The starting design was an 80-residue minibinder aimed at the damage-inducible protein DinB from Gammaproteobacteria; the target sequence may be one domain of it. Everything below, structures and effects alike, is a likely but unverified prediction from a structural model, and none of it was measured.

Target sequence: MQFAKAFQYKKWANRNLLDYGEQQFSKLPESDGTFFIRILNHTTVVDSLFISRILGEPEKYRGDNTVETPTLSALRDTMNLNDSWLVHYAESAS

Starting binder sequence: MSFKEKFIKHMEKSEKKLQELKNKDKIDIEDFMEYQEYIIEEVEFLHSKLIELMEENGIDVPDLKIPTYEEYSKKDKELK

Structure prediction before any mutation:
Amino acid sequence: MQFAKAFQYKKWANRNLLDYGEQQFSKLPESDGTFFIRILNHTTVVDSLFISRILGEPEKYRGDNTVETPTLSALRDTMNLNDSWLVHYAESAS
Amino acid sequence: MSFKEKFIKHMEKSEKKLQELKNKDKIDIEDFMEYQEYIIEEVEFLHSKLIELMEENGIDVPDLKIPTYEEYSKKDKELK
């Protein structure tokens, strides 16, 4: 199985979701927007924990999400960082 | 299965995996394979939910649709 393709799919999907969401989130009720942001944040927090295990570095998070809901901009930055790292790692290891 | 039930199961699977990772010094090959499966399920599930939220609120879904992993793999004539 090709690990890089799954991570490439994730990165591509996340970029499109965030691009679309940035344009449309103002149309959502606040609770739905917060829920969506927190779901995506959960996924990137889990990715960060996995990355920490790969690198042998201390974990940045104590759980599978954060207490505070990030802004969409902060979420995008974190997800781009983690998604890009995972794709690069998987491509290098394949 | 309803979205809420699917979401709860997804979160439970994520939490269980996270606890396993926290208790390990190294990621073994089975952990890595399970992570890949989790990622695919995650993307398809979350994309589907975003589309549902937008439709429920009367927001037009754009032409840019995120395919399933299977569709992504087949459509992409890539890599050659």
């Amino acid at each position: 199985m090709q690990f890089a393709k799954a991570f490439q799919y994730k990165k591509w999907a996340n970029r499109n979701l965030l691009d679309y969401g940035e344009q449309q989130f103002s149309k959502l009720p606040e609770s739905d927007g917060t829920f969506f942001i927190r779901i995506l944040n959960h996924t990137t927090v889990v990715d960060s924990l996995f990355i920490s295990r790969i690198l042998g570095e201390p974990e940045k998070y104590r759980g599978d999400n954060t207490v505070e809901t990030p802004t969409l901009s902060a979420l995008r930055d974190t997800m781009n960082l983690n998604d890009s790292w995972l794709v690069h790692y998987a491509e290098s290891a394949s | 299965m309803s979205f809420k039930e699917k979401f709860i199961k997804h979160m439970e699977k994520s939490e269980k995996k996270l606890q396993e990772l926290k208790n390990k010094d190294k990621i073994d090959i089975e952990d890595f394979m399970e992570y890949q499966e989790y990622i695919i399920e995650e993307v398809e599930f979350l994309h589907s939910k975003l589309i549902e939220l937008m439709e429920e609120n009367g927001i037009d879904v754009p032409d840019l649709k995120i395919p399933t992993y299977e569709e992504y793999s087949k459509k992409d004539k890539e890599l050659k």

The starting binder was modelled as two long helices and a short third one, lying across a largely helical target surface. In helix 1, F3 and F7 sat against target F35, while L18 and L21 reached target L49 and F50. The loop after it placed I27 on target F50 and R53. Helix 2 ran through the middle of the interface: F32 met target F3, F7, F50 and Y89, I39 met target F7 and K10, and L50 met target L17 and F36. Polar contacts were interspersed, among them Y35 with target D47, E42 with target K10, and N57 with target D32. Beyond helix 2, I59 lay on target Q24, K27 and L28, I66 and P67 met target W12, and Y69 and Y72 in helix 3 covered target K5 and Y9. Each step below was compared with the reference, meaning the best design up to that point.

Step 1: P62S

The change P62S, in the loop after helix 2, was predicted to be helpful, and it was carried into the reference. Neither the proline nor the serine had a steady contact with the target, so the local contacts do not explain the gain. The differences appeared elsewhere: binder K22 came to lie on target E59, I27 on target I54, and Y38 on target V46. Proline restricts the backbone more than serine does, so a small resettling of the binder is a possible reason, though only an inference.

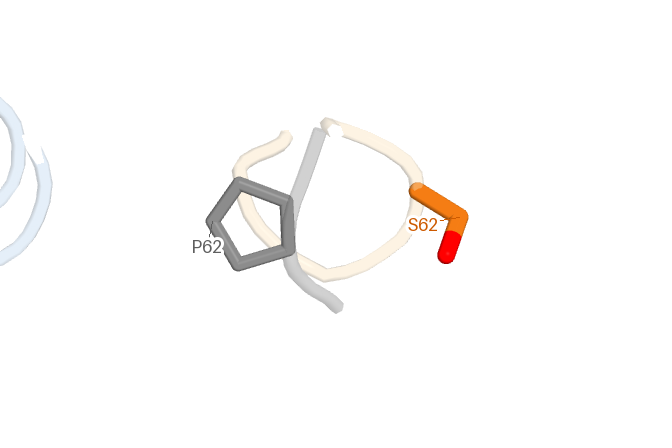
Close-up of P62S, with the old side chain in gray and the new one in orange; no target residue (blue) is close enough to be drawn. These views use one predicted model apiece and draw its polar contacts as dashes; the text goes by what most predictions agree on, which may be fewer bonds.

Step 2: Q36T

Q36T, in helix 2, was predicted to be strongly helpful and became part of the reference. Q36 had rested on target F3 and A6. The shorter T36 kept F3 and added target M1, giving up A6. Threonine carries a methyl group and lacks glutamine's amide, which probably suits these nonpolar neighbors better. Binder I27 also gained a backbone-to-backbone H-bond with target R53. Some helix 1 packing was lost, including F7 on target I39 and M11 on target H42, so the contacts account for the size of the gain only in part.

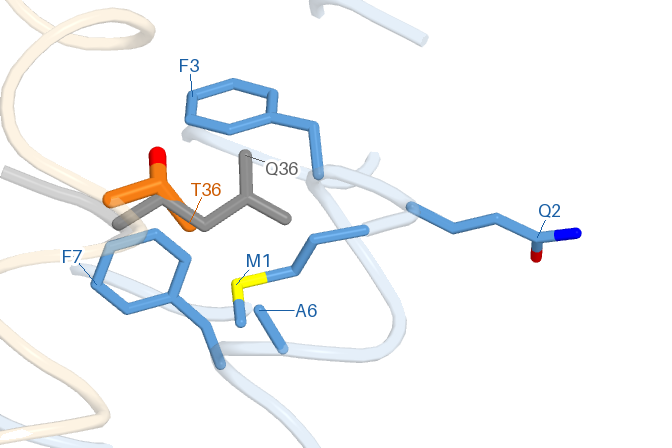
Close-up of Q36T, with target residues M1, Q2, F3, A6 and F7.

Step 3: D25G, I29L and I59V

Three changes were made together: D25G in the first loop, I29L at the start of helix 2, and I59V in the loop after it. The set was predicted to be strongly harmful, and the reference stayed as it was. G25 formed a backbone H-bond to target R53, but the neighboring K24 lost its own. I29 had packed on target F3, Y89 and A93, whereas L29 kept only a slight contact with A93. V59, one carbon shorter than isoleucine, held target Q24 and K27 but no longer L28. Lost nonpolar contact at 29 and 59 may have contributed, but the step cannot divide the blame among the three.

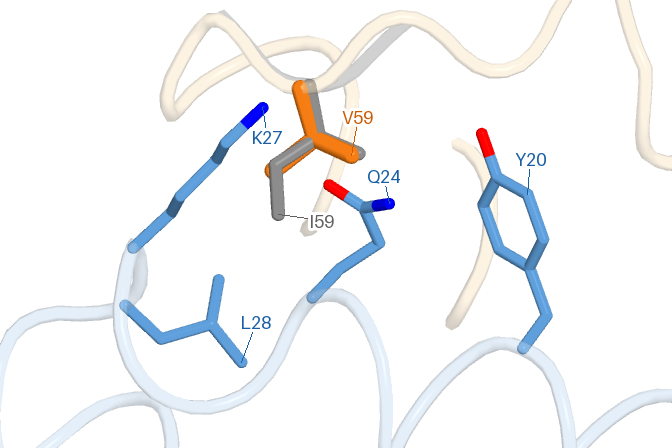
Close-up of I59V, with target residues Y20, Q24, K27 and L28.

Step 4: K22L, I59V and D60S

K22L in helix 1 was combined with I59V and D60S in the loop after helix 2. Together they were predicted to be strongly harmful, and none was kept. K22 had packed on target L49 and made H-bonds to target R53 and to the backbone of target R62. L22 lost the R62 bond but spread over target L49, F50 and R53, and its backbone still bonded to R53. V59 again lost target L28, and the backbone H-bond from position 60 to target Y20 survived the change to serine. Nearby, L21 lost its contacts with target L49 and R53. These shifts are mixed, and they do not clearly explain so large a drop.

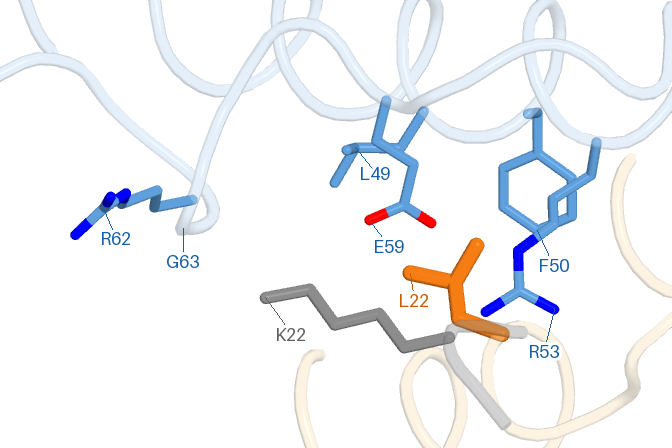
Close-up of K22L, with target residues L49, F50, R53, E59, R62 and G63.

Step 5: M33E, K49A and V61T

The changes M33E and K49A, both in helix 2, and V61T in the following loop were predicted to be harmful as a set. The reference was unchanged. Both M33 and E33 lay on target F3, but a charged side chain is probably a poorer partner for that aromatic ring than a nonpolar one. Position 49 had no steady contact before or after, and position 61 stayed at the edge of target Y20. Binder I27 also lost its backbone H-bond with target R53. M33E is the likeliest contributor by contact, though it was not tested alone.

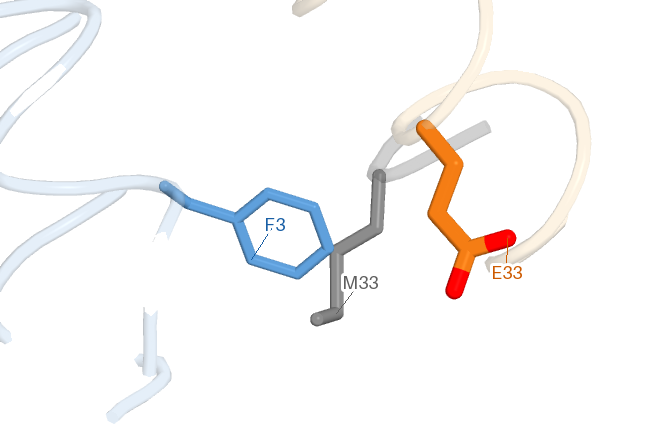
Close-up of M33E, with target residue F3.

Step 6: K22L, E42L and D63S

K22L was tried again, this time with E42L in helix 2 and D63S in the loop beyond it. The combination was predicted to be helpful, and all three changes entered the reference. L22 made the same contacts as in step 4, with target L49, F50 and R53, so K22L was evidently not enough by itself to spoil a design. E42 had been making an H-bond to target H42; L42 only grazed that residue. S63 came slightly nearer target Y20, where D63 had made no steady contact. Binder F7 regained target F35 and I39. The nonpolar match at position 22 is a plausible reason for the gain, but the step does not isolate it.

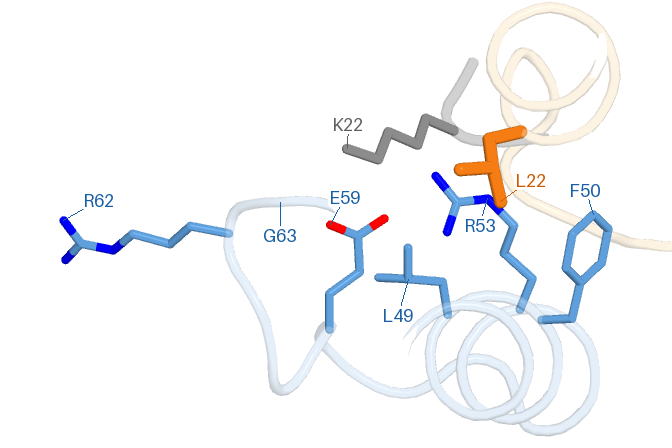
Close-up of K22L, with target residues L49, F50, R53, E59, R62 and G63.

Step 7: H47Q

H47Q, in helix 2, was predicted to be strongly harmful and was not kept. H47 had packed on target A13, N14 and L17 and made an H-bond to N14. Q47 kept only slight contact with target Y9 and L17. This was a single change, so the drop can be tied to position 47: glutamine is also polar, but it lacks the aromatic ring and did not recover the bond to N14. A new salt bridge between binder K4 and target D32 evidently did not compensate.

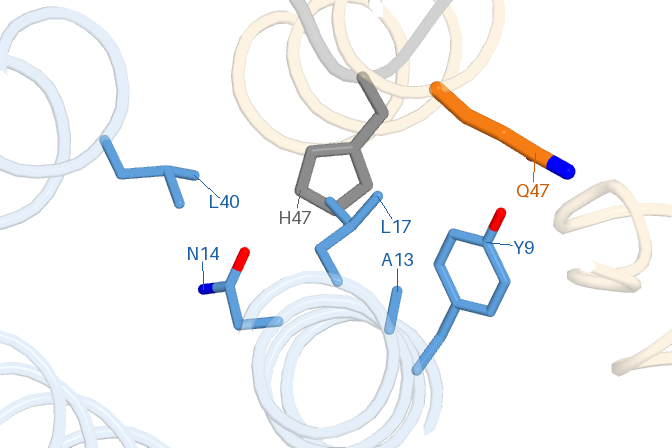
Close-up of H47Q, with target residues Y9, A13, N14, L17 and L40.

Step 8: F7V, E12K and N23K

Three helix 1 changes, F7V, E12K and N23K, were predicted to be helpful together and were carried into the reference. F7 had packed on target F35 and I39; the smaller V7 kept only F35. Binder M11 now reached I39, and K4 both packed on F35 and formed a salt bridge with target D32. Positions 12 and 23 had no steady target contact in either form. L18 and L22 each lost target F50, so the gain came despite some lost packing. The new opposite-charge pair may have helped, but no single change can be credited.

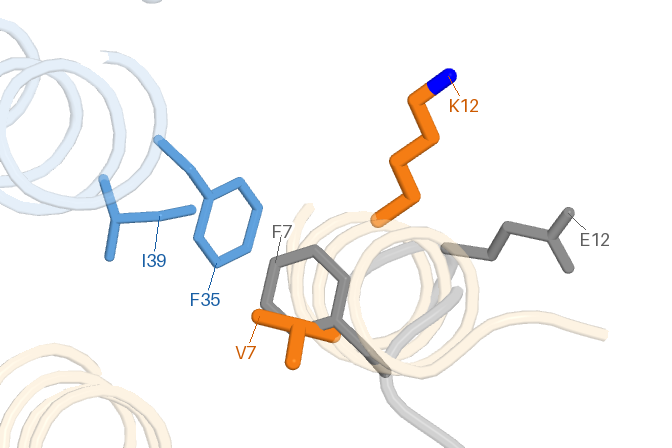
Close-up of F7V and E12K, with target residues F35 and I39.

Step 9: V43S

The change V43S, in helix 2, was predicted to be harmful, and valine stayed in the reference. V43 had packed on target K10, which S43 only brushed. Serine is smaller and polar, so it probably offers less to the carbon chain of that lysine. Binder H47 also lost its packing on target N14, although L22 regained target F50.

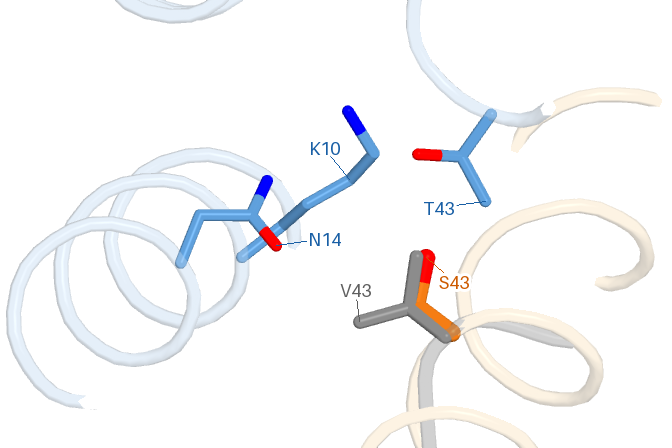
Close-up of V43S, with target residues K10, N14 and T43.

Step 10: D60S

D60S, in the loop after helix 2, was predicted to be harmless, with no clear difference from the reference, which was left as it was. The contact here was an H-bond from the binder's backbone to target Y20, and it was the same with either residue. The charge of D60 therefore seems to matter little.

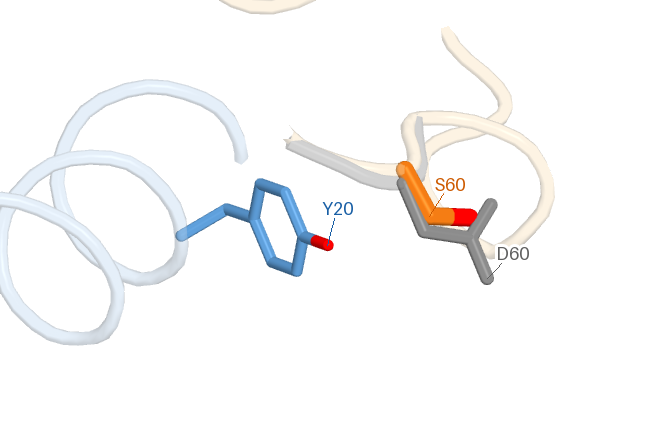
Close-up of D60S, with target residue Y20.

Step 11: V43S, D60S and P67L

V43S and D60S were combined with P67L, in the loop before helix 3. The set was predicted to be harmful and was not adopted. S43 now packed on target Y9 in place of K10. S60 kept its backbone H-bond to target Y20, and L67 kept both its backbone H-bond to target Y9 and its packing on W12. Farther away, Y35 lost target V46 and its H-bond to the backbone of D47, while E15 gained an H-bond to target H42. Since V43S was harmful alone and D60S harmless, the serine at 43 probably accounts for at least part of the loss; the share of P67L is unknown.

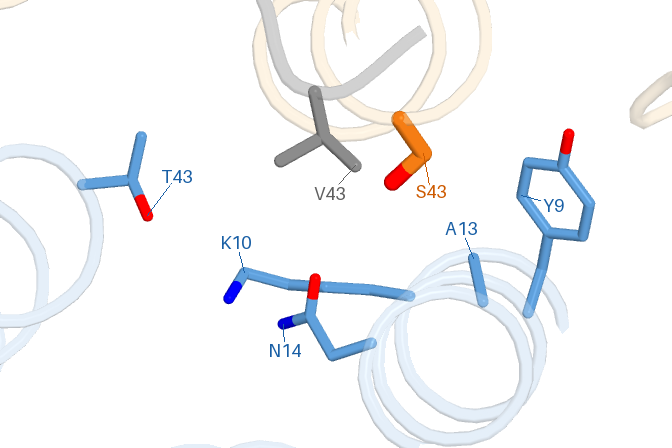
Close-up of V43S, with target residues Y9, K10, A13, N14 and T43.

Step 12: L53K

L53K, near the end of helix 2, was predicted to be harmful, and the reference kept its leucine. On local contacts alone this is surprising: L53 had packed on target D32, while K53 packed on D32 and F36 and added a salt bridge with D32. Elsewhere, binder F32 lost target F50 and A90. That lost nonpolar packing may have outweighed the new charge pair, but the contacts do not settle it.

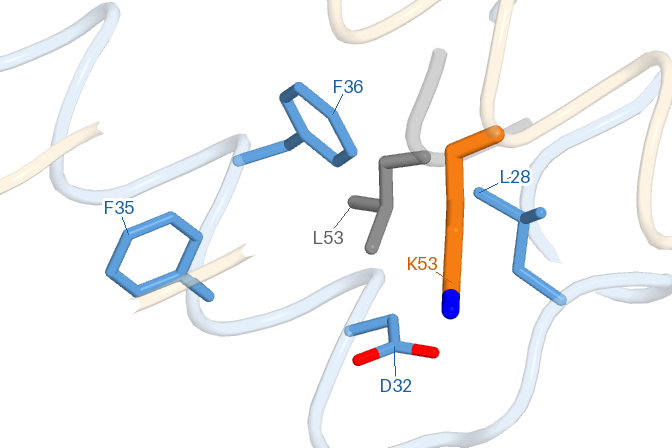
Close-up of L53K, with target residues L28, D32, F35 and F36.

Step 13: V43S, I59V and P67L

V43S and P67L appeared again, now with I59V, and the three together were predicted to be harmful. The reference did not change. S43 packed on target Y9 and lost K10, as in step 11. V59 kept target Q24 and K27 but lost Y20 and L28, and L67 again held the contacts of P67. Y35 lost the same contacts with target V46 and D47 as before. The smaller side chains at 43 and 59 may both have cost packing, but only V43S had been tested alone.

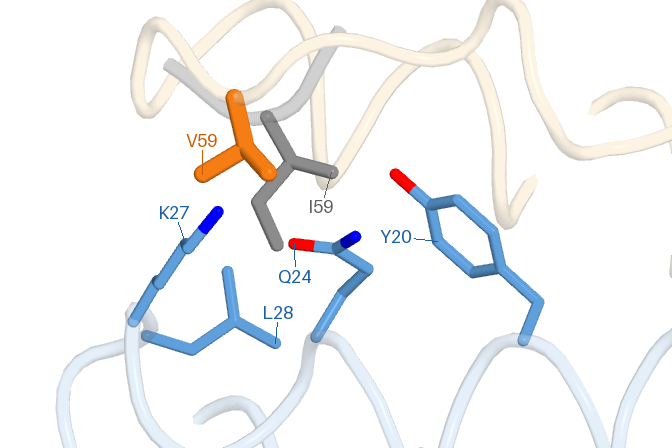
Close-up of I59V, with target residues Y20, Q24, K27 and L28.

Step 14: I66M

I66M, in the loop before helix 3, was predicted to be harmless and was not carried forward. I66 had packed on target A13, N16 and L17, and M66 kept the first two. The backbone of binder K65 gained an H-bond to target N16, while I59 lost target Y20. Both side chains are nonpolar and of similar size, which probably explains the small effect.

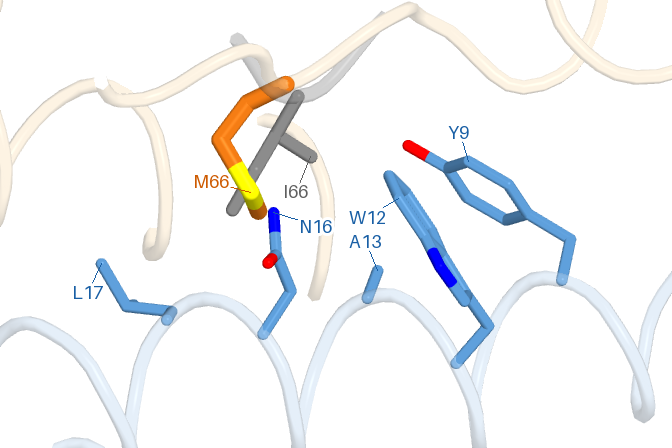
Close-up of I66M, with target residues Y9, W12, A13, N16 and L17.

Step 15: I29L

Tested alone, I29L at the start of helix 2 was predicted to be harmless, and the reference kept isoleucine. Both residues packed on target F3. They are equally large and nonpolar, so this spot apparently accepts either.

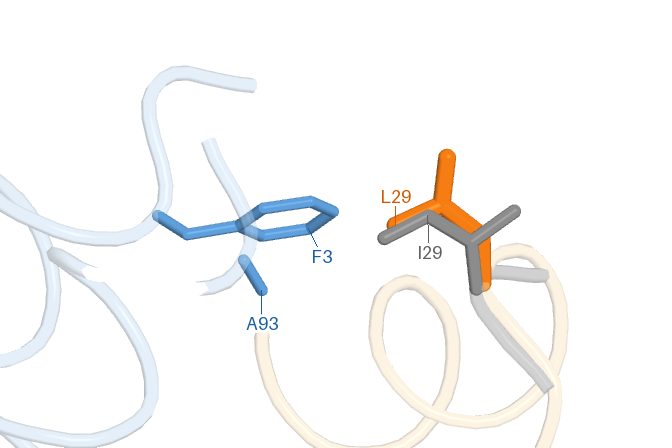
Close-up of I29L, with target residues F3 and A93.

Step 16: Y69F

The change Y69F, in helix 3, was predicted to be harmless, and tyrosine was retained. Y69 had packed on target M1, K5, A6 and Y9; F69 kept all but M1. The aromatic ring was preserved, and the hydroxyl group seems to add little here.

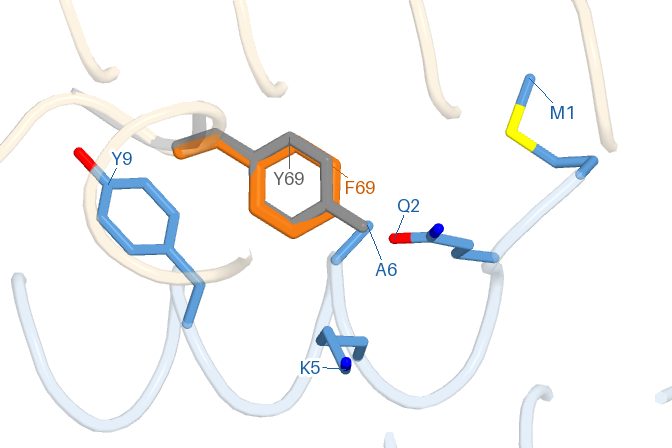
Close-up of Y69F, with target residues M1, Q2, K5, A6 and Y9.

The best design overall was the reference set in step 8. It combined P62S, Q36T, K22L, E42L, D63S, F7V, E12K and N23K, and it was predicted to be strongly improved over the start.

Final binder sequence: MSFKEKVIKHMKKSEKKLQELLKKDKIDIEDFMEYTEYIIELVEFLHSKLIELMEENGIDVSSLKIPTYEEYSKKDKELK

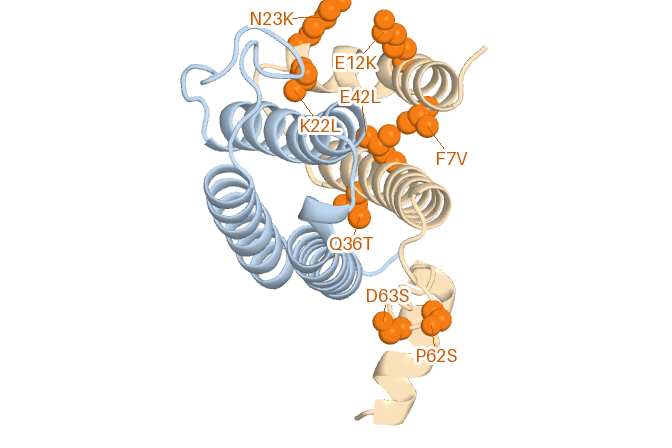
The whole final complex, with the target in pale blue, the binder in pale orange, and the side chains that differ from the start as orange spheres.

The predictions favor a binder that covers this target's helical surface with nonpolar side chains and places a few polar groups precisely. In the final model, binder F32, T36 and I39 lie along target F3 and F7, while L50 fills the area around target L17, F35, F36 and I39. The clearest single requirement is H47, which packs on target A13, N14 and L17 and bonds to N14; glutamine was a poor substitute. V43 should stay nonpolar against target K10, since serine was harmful alone and in both sets that contained it. At position 53, leucine is favored over lysine despite the nearby acidic D32. At position 36, threonine is preferred to glutamine beside target M1 and F3.

Other positions are more tolerant. Isoleucine or leucine serves at 29, isoleucine or methionine at 66, and tyrosine or phenylalanine at 69. Position 60 works through its backbone, so aspartate and serine are equivalent there. Leucine at 22 suits target L49 and is part of the final design, but it appeared in one harmful set as well as one helpful one, so its own effect is unresolved. It is prudent to avoid a charge at 33 against target F3, and to avoid trimming I59 beside target L28, but both cautions rest only on combined changes. The same doubt applies to D25G and P67L.